User: The target is a fungal protein of the endoribonuclease L-PSP family: MPSFKSIVPPGPSEEWSIAYHYAQAIDLGNGFVKISGQGGWDEKGEIASDPQKEVELTIKNVDDVFKAAGLRGWEDVYYVRSYHLDIDATLPFVGEALKKRIPGHRPGCTATGVTRLALPTMKLEIEVDAKKHTE

The starting binder is an antibody Fv: VH: QVQLVQSGAEVKKPGASVKVSCKAFGYTFIYHRIHWVRQAPGQGLEWVGWISGYAGYTNYAQKFQGRVTMTRDTSISTAYMELSRLRSDDTAVYYCARDQLLGGYWDIWGQGTMVTVSS VL: DIQMTQSPSSVSASVGDRVTIACRASESVGNVLNWYQQRPGKAPQLLIYAASKLHSGVPSRFSGSGSGTDFTLTINSLQPEDFATYYCQQGYSKTITFGGGTKLEIK

Here is the predicted structure of the unmutated complex.
Amino acid sequence: MPSFKSIVPPGPSEEWSIAYHYAQAIDLGNGFVKISGQGGWDEKGEIASDPQKEVELTIKNVDDVFKAAGLRGWEDVYYVRSYHLDIDATLPFVGEALKKRIPGHRPGCTATGVTRLALPTMKLEIEVDAKKHTE
Amino acid sequence: QVQLVQSGAEVKKPGASVKVSCKAFGYTFIYHRIHWVRQAPGQGLEWVGWISGYAGYTNYAQKFQGRVTMTRDTSISTAYMELSRLRSDDTAVYYCARDQLLGGYWDIWGQGTMVTVSS
Amino acid sequence: DIQMTQSPSSVSASVGDRVTIACRASESVGNVLNWYQQRPGKAPQLLIYAASKLHSGVPSRFSGSGSGTDFTLTINSLQPEDFATYYCQQGYSKTITFGGGTKLEIK
């Protein structure tokens, strides 16, 4: 069976990974990578107050995990799950951001409204499943 | 038991600096942020800033930017706040408090350190 | 910075009374609002977090409510040990701010 590889890149989420005993990504060892939910935090771990900025930072923070996990980028993503405190406020911005990043690629998607996210100021969280390019 | 223990009272002259320590007991220091809050005699609470335990990131209230430096020593589970160019209106009790990150609340406070600035 | 305004600034009440303290934010803080009790000469102690959740060991006579900009702390059946100053605190923005405090005096 392939060994799992835990990925905890340097940055603000590293403290959470250590404190709460989880990885920012898991490389399954067979080309698949599962990326833990990312939020819209800045370089110090503070959540952006503006919803559009929060979405943009969430997408950027997922990009940073892609680099650490050896993925090319959003083109390697096959499934996206987004979680929203107010889905009407943030889902359109998520759609716009993905269209800008991967205009020729449409991953699978689930978007869900929730009553609370893990950090008290989070309004959005995105988790992704990816597969490394095998060529 | 979980607690924060601060250094003793300080008396300083205007223009000097003060460094207050806050030692953590009973929990894993690097998992949490430490906030610093001050309270002038007869006044309310005023946030000074925080330092993260693991990486030492800092965030200061604008009022203190350029005069405050927060550091920590993870080997002895201790946070420090240094305030420079002291003025008489810096006279206050300075508290440290532990941030419960997922809850966003400060559940453990130090006993406070009185800093008196007098000419 | 988000300004936190508490009212009243002080209140005198008798043992057994119900006391309500208001806290208003200058802009929405969601539910990221905490209440602290400070007894004379002591450090603040957490009472309520996330606007309405009681911290462990806090008596059930304390309750919090509100969201967005308007919040209240309620003390039912006031006890002598409730003589203290009460502060609200928002943790929503990068700059943390407190209300000005409400001093509760027991008659």

Where do they meet?

Expert: Every structure and effect on binding described here is computed, not measured. HC and LC mark the binder's heavy and light chains, each numbered sequentially.

The first two HC binding loops, CDR-H1 and CDR-H2, meet a target helix bearing Glu14, Glu15 and Ile18. HC Arg33 and LC Lys94 pair with acidic residues in the target loop from Asp42 to Glu46. CDR-H3 lies against target Trp16 and Tyr20 and, together with the LC, covers the target loop from Arg116 to Lys123.

User: Each round is compared with the best design so far, the baseline. What happens with HC Gly104→Ile plus LC Lys94→Asn?

Expert: The pair ranks far worse, so the start remains the baseline. LC Lys94, in CDR-L3, forms a salt bridge with target Asp42 and rests against Glu46, while HC Gly104, in CDR-H3, only grazes target Pro120. The variant has no reliable pose. Lost charge or added bulk could be responsible, but the mutations cannot be separated.

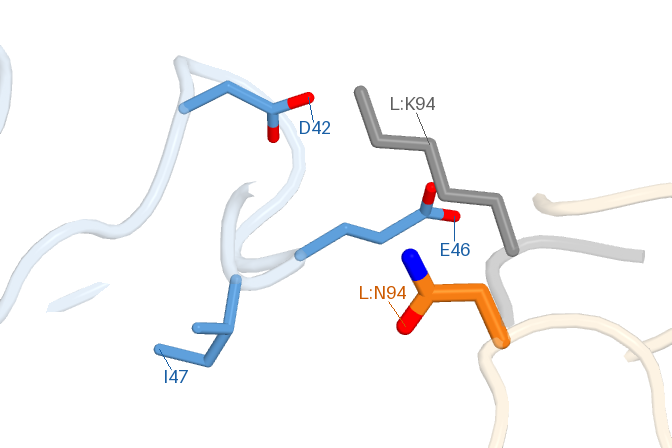
LC Lys94→Asn, with the old side chain in gray, the new one in orange, and target Asp42, Glu46 and Ile47 in blue. Here and below, any dashes link polar atoms that lie close in one sampled model; the discussion ignores those that don't recur across predictions.

User: How does HC Ser52→Tyr fare?

Expert: It is predicted to be very harmful and is dropped. This CDR-H2 serine hydrogen-bonds to target Glu15. The variant cannot be placed with confidence, but a large ring probably does not fit where a short side chain reaches the helix.

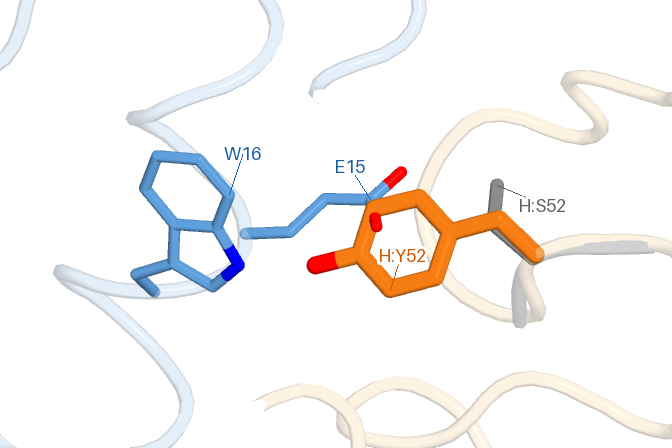
HC Ser52→Tyr, overlaid on the baseline pose, with target Glu15 and Trp16.

User: What about HC Tyr54→His?

Expert: It ranks worse and is not kept. The tyrosine, also in CDR-H2, lies across target Glu14, Glu15 and Ile18 and hydrogen-bonds to Glu14. Histidine's smaller, more polar ring may cover that surface less well, though its contacts are uncertain.

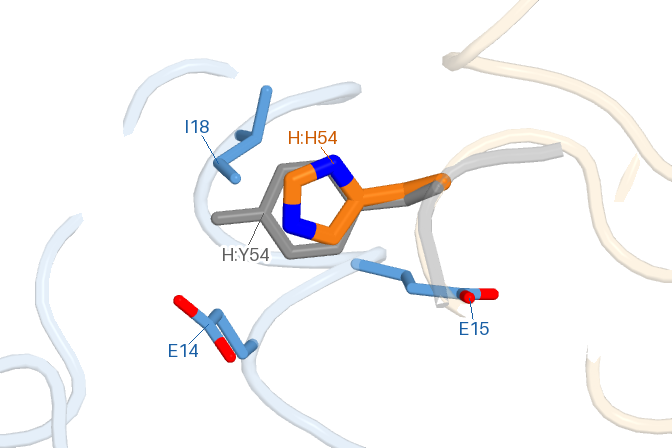
HC Tyr54→His beside target Glu14, Glu15 and Ile18.

User: And HC Tyr57→Asn?

Expert: This ranks far worse, leaving the baseline unchanged. The CDR-H2 tyrosine only brushes target Gly11, Pro12, Glu15 and Glu43, and no dependable pose emerges with asparagine. Such light contacts do not explain so large a drop. Perhaps the ring also supports its own loop.

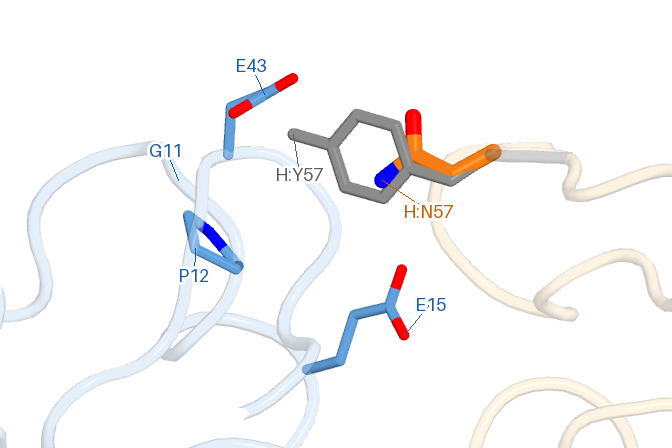
HC Tyr57→Asn, overlaid on the baseline pose, with target Gly11, Pro12, Glu15 and Glu43.

User: What does HC Gly103→Tyr do?

Expert: It is predicted to be very helpful and enters the baseline. In CDR-H3, the glycine skims target Arg116, whereas the tyrosine skims target Pro120, hardly enough to account for the gain. Elsewhere, HC Tyr57 settles against target Glu15, and LC Lys53 is no longer close to the similarly charged target Arg116. The benefit may therefore be indirect, through a shift that improves packing and eases repulsion.

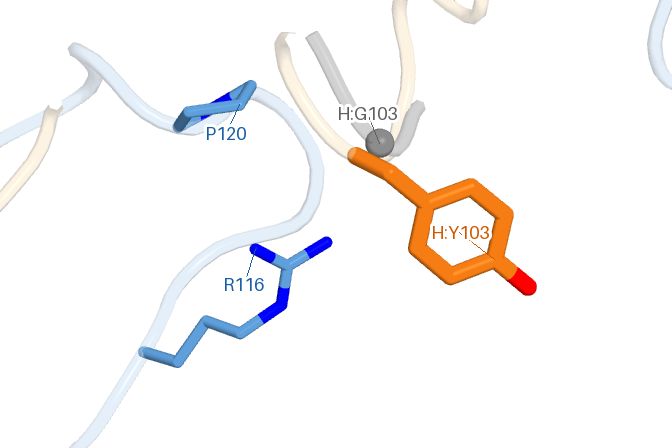
HC Gly103→Tyr with target Arg116 and Pro120.

User: How about HC Tyr54→Phe together with HC Thr58→Ser?

Expert: They rank worse than the new baseline and are discarded. Phenylalanine still covers target Glu14, Glu15 and Ile18 but lacks the hydroxyl that bonds to Glu14. HC Ser58 preserves the threonine's backbone hydrogen bond to target Lys44, while neighboring HC Tyr57 loses its packing against target Glu15. The missing hydroxyl is a plausible cause, though this round does not isolate it.

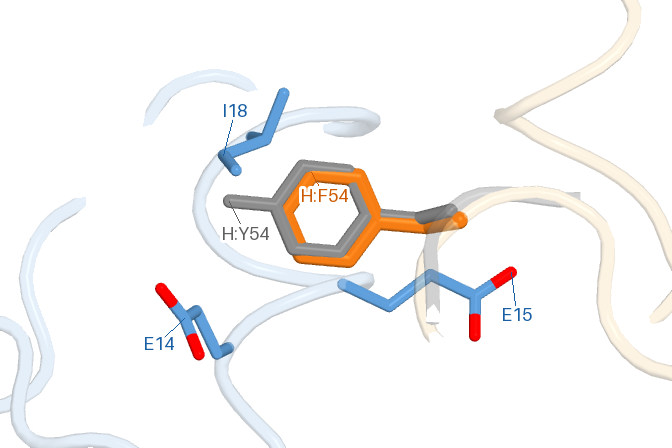
HC Tyr54→Phe with target Glu14, Glu15 and Ile18.

User: What comes of HC Gly104→Met?

Expert: The mutation is predicted to be harmful, so glycine stays. Methionine turns a faint contact with target Pro120 into packing against Pro120 and Thr121. However, HC Leu101 comes away from target Leu119, and LC Val32 from target Thr121. The added side chain seems to make its contacts at its neighbors' expense.

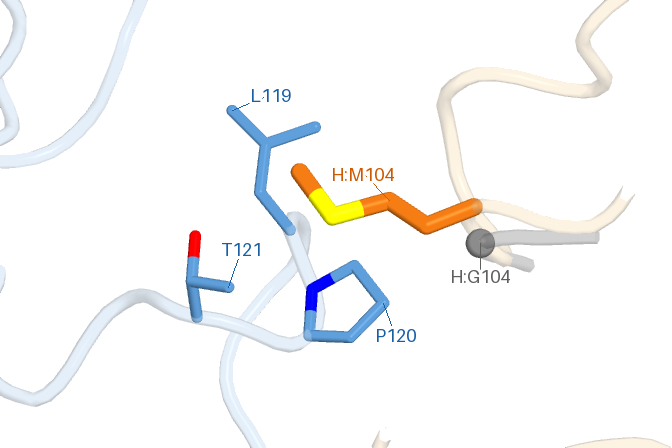
HC Gly104→Met with target Leu119, Pro120 and Thr121.

User: And HC Asp99→Leu with LC Gly91→Ala?

Expert: This pair ranks better, and both are carried forward. HC position 99, in CDR-H3, has no persistent target contact with either side chain. LC position 91, in CDR-L3, only grazes target Thr121 before and after. The contacts leave the gain unexplained. Better packing or steadier loops within the antibody are possibilities, and neither mutation can be credited alone.

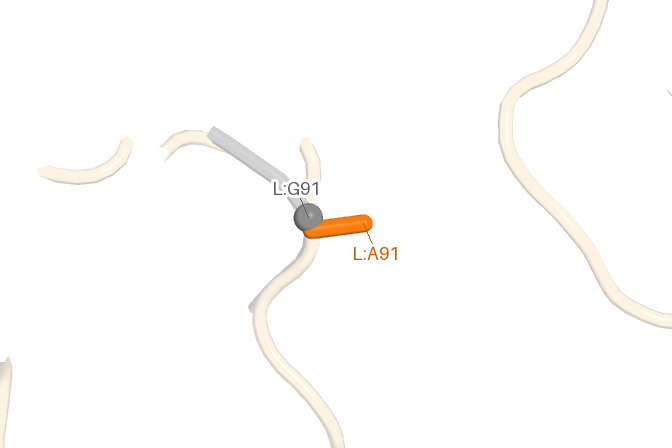
LC Gly91→Ala, with no target residue near enough to be drawn.

User: What is the result of HC Arg33→Phe plus HC Ala55→Pro?

Expert: Together they are predicted to be very harmful, and neither is kept. In the baseline, HC Arg33 of CDR-H1 forms a salt bridge with target Glu46 and a hydrogen bond to the backbone of target Lys44. HC Ala55 of CDR-H2 touches target Glu15 and hydrogen-bonds to it through its own backbone. The variant's pose is unresolved, but either change could matter: phenylalanine has no charge, and proline has no backbone NH to donate.

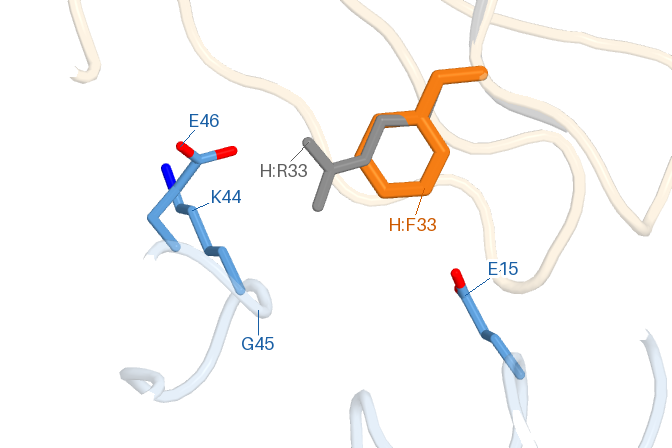
HC Arg33→Phe, overlaid on the baseline pose, with target Glu15, Lys44, Gly45 and Glu46.

User: How does HC Leu101→Pro compare?

Expert: It ranks worse, and the baseline holds. This CDR-H3 leucine nestles against target Trp16 and Leu119, whereas proline only brushes target Tyr20, Leu119 and Pro120. HC Tyr57 gains packing against target Lys44, but target Glu15 loses its hydrogen bond with HC Ser52 and its packing with HC Ala55. Proline probably falls short of the hydrophobic patch and may also reshape the loop.

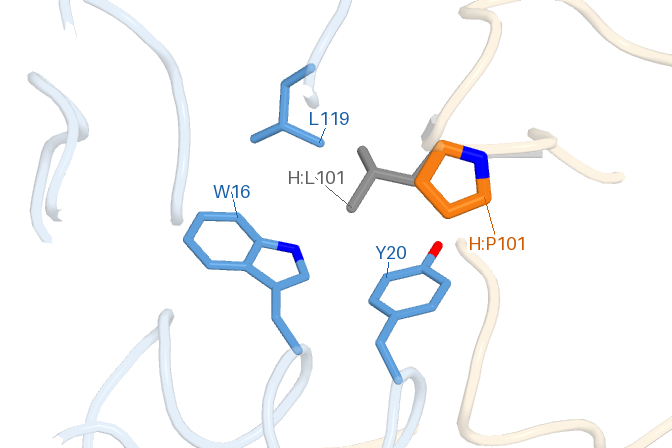
HC Leu101→Pro with target Trp16, Tyr20 and Leu119.

User: What about HC Arg33→Ile combined with HC Gly56→Ser?

Expert: The combination ranks far worse and is set aside. Isoleucine cannot reproduce the arginine's polar bonds to target Glu46 and Lys44. HC Gly56 makes only glancing contact with target Glu15, but serine might strain the CDR-H2 turn. No trustworthy pose is available. Both rounds that remove the arginine fare very poorly, which suggests it matters, although each includes another mutation.

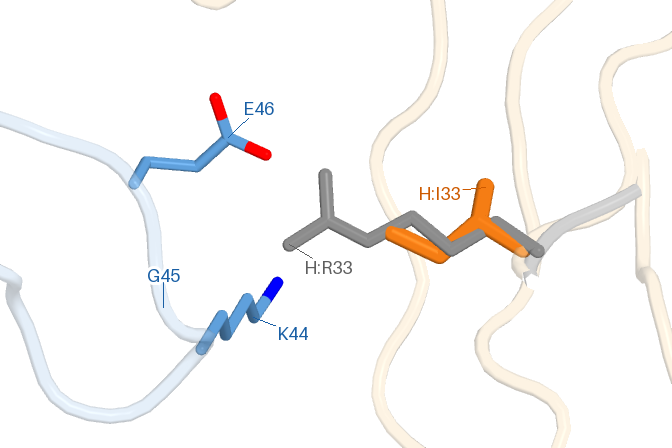
HC Arg33→Ile, overlaid on the baseline pose, with target Lys44, Gly45 and Glu46.

User: What happens with HC Ala55→Lys?

Expert: It is predicted to be helpful and joins the baseline. Lysine retains alanine's packing and backbone hydrogen bond with target Glu15, and adds packing and a salt bridge with target Glu14. HC Tyr54 gives up its hydrogen bond to that glutamate, while HC Arg33 gains one to the backbone of target Gly45 and HC Tyr57 leans on target Lys44. A long, positive side chain appears to suit this acidic face of the helix.

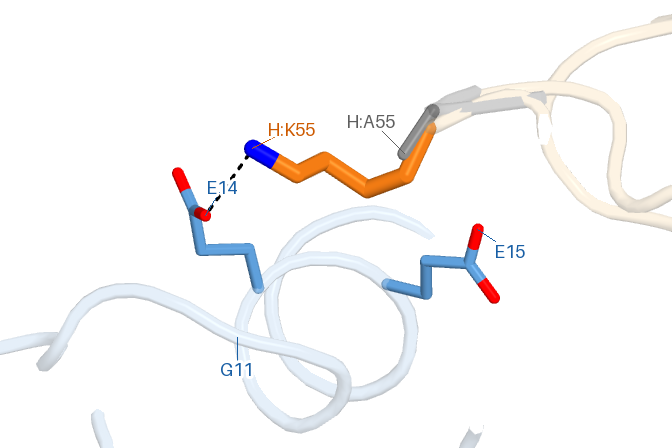
HC Ala55→Lys with target Gly11, Glu14 and Glu15.

User: And HC Tyr31→Arg with HC Gly104→Asn?

Expert: The pair ranks worse and is not adopted. In CDR-H1, arginine keeps the tyrosine's contact with target Ile18 and Ala19 and adds a hydrogen bond to the Ile18 backbone. Asparagine presses on target Pro120, which glycine only skims. New packing also joins HC Tyr103 to target Arg116 and LC Tyr92 to target Thr121, while HC Leu101 trades target Leu119 for Tyr20.

Added contacts evidently do not guarantee a better rank. Methionine at HC position 104 also costs the target Leu119 contact, hinting that bulk there is the problem, but the arginine may contribute.

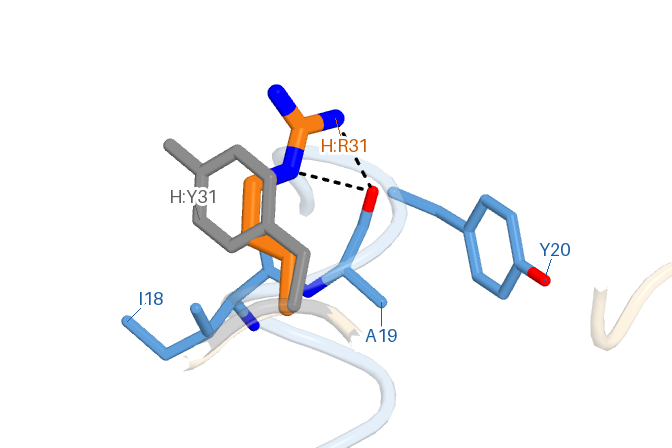
HC Tyr31→Arg with target Ile18, Ala19 and Tyr20.

User: What does LC Val32→Ala do?

Expert: It is predicted to be harmful, so valine remains. This CDR-L1 valine sits against target Pro120 and Thr121, while alanine makes no lasting target contact. Its methyl group is probably too short to reach.

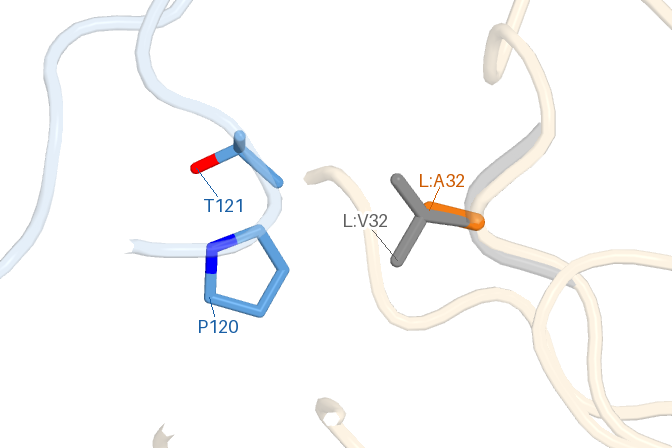
LC Val32→Ala with target Pro120 and Thr121.

User: Which design is best overall?

Expert: The one carrying HC Ala55→Lys, HC Asp99→Leu, HC Gly103→Tyr and LC Gly91→Ala. It ranks far better than the start, and its interface is predicted with confidence.

Its sequence is: VH: QVQLVQSGAEVKKPGASVKVSCKAFGYTFIYHRIHWVRQAPGQGLEWVGWISGYKGYTNYAQKFQGRVTMTRDTSISTAYMELSRLRSDDTAVYYCARLQLLYGYWDIWGQGTMVTVSS VL: DIQMTQSPSSVSASVGDRVTIACRASESVGNVLNWYQQRPGKAPQLLIYAASKLHSGVPSRFSGSGSGTDFTLTINSLQPEDFATYYCQQAYSKTITFGGGTKLEIK

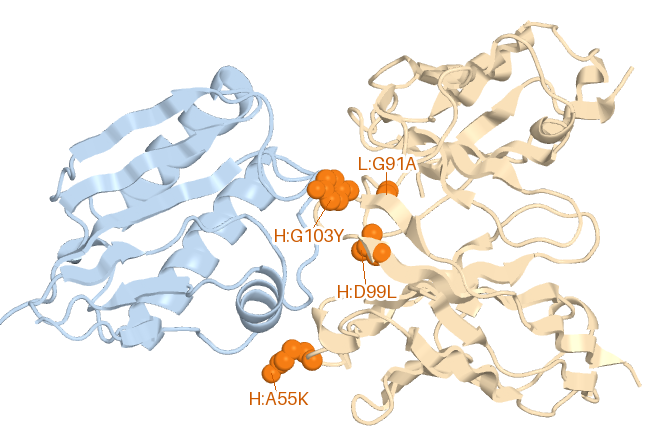
The whole final complex, with the target pale blue, the binder pale orange, and side chains that differ from the start as orange spheres.

User: What does this target want from a binder?

Expert: The predictions favor positive side chains facing its acidic ones: HC Lys55 at target Glu14, HC Arg33 at target Glu46 and LC Lys94 at target Asp42, though only the first is isolated by a single mutation. Along the target helix, they favor a small hydrogen-bonding residue, HC Ser52, among the rings of HC Tyr31, Tyr54 and Tyr57.

The hydrophobic patches call for nonpolar side chains with enough reach: HC Leu101 at target Trp16 and Leu119, HC Leu102 at target Tyr20, and LC Val32 at target Pro120 and Thr121. HC Tyr103 and the pairing of HC Leu99 with LC Ala91 are favored despite little direct contact.

The predictions argue against bulk at HC positions 52 and 104, smaller replacements for HC Tyr54, HC Tyr57 or LC Val32, proline at HC position 101, and probably any loss of the positive charges facing the target's acidic loop.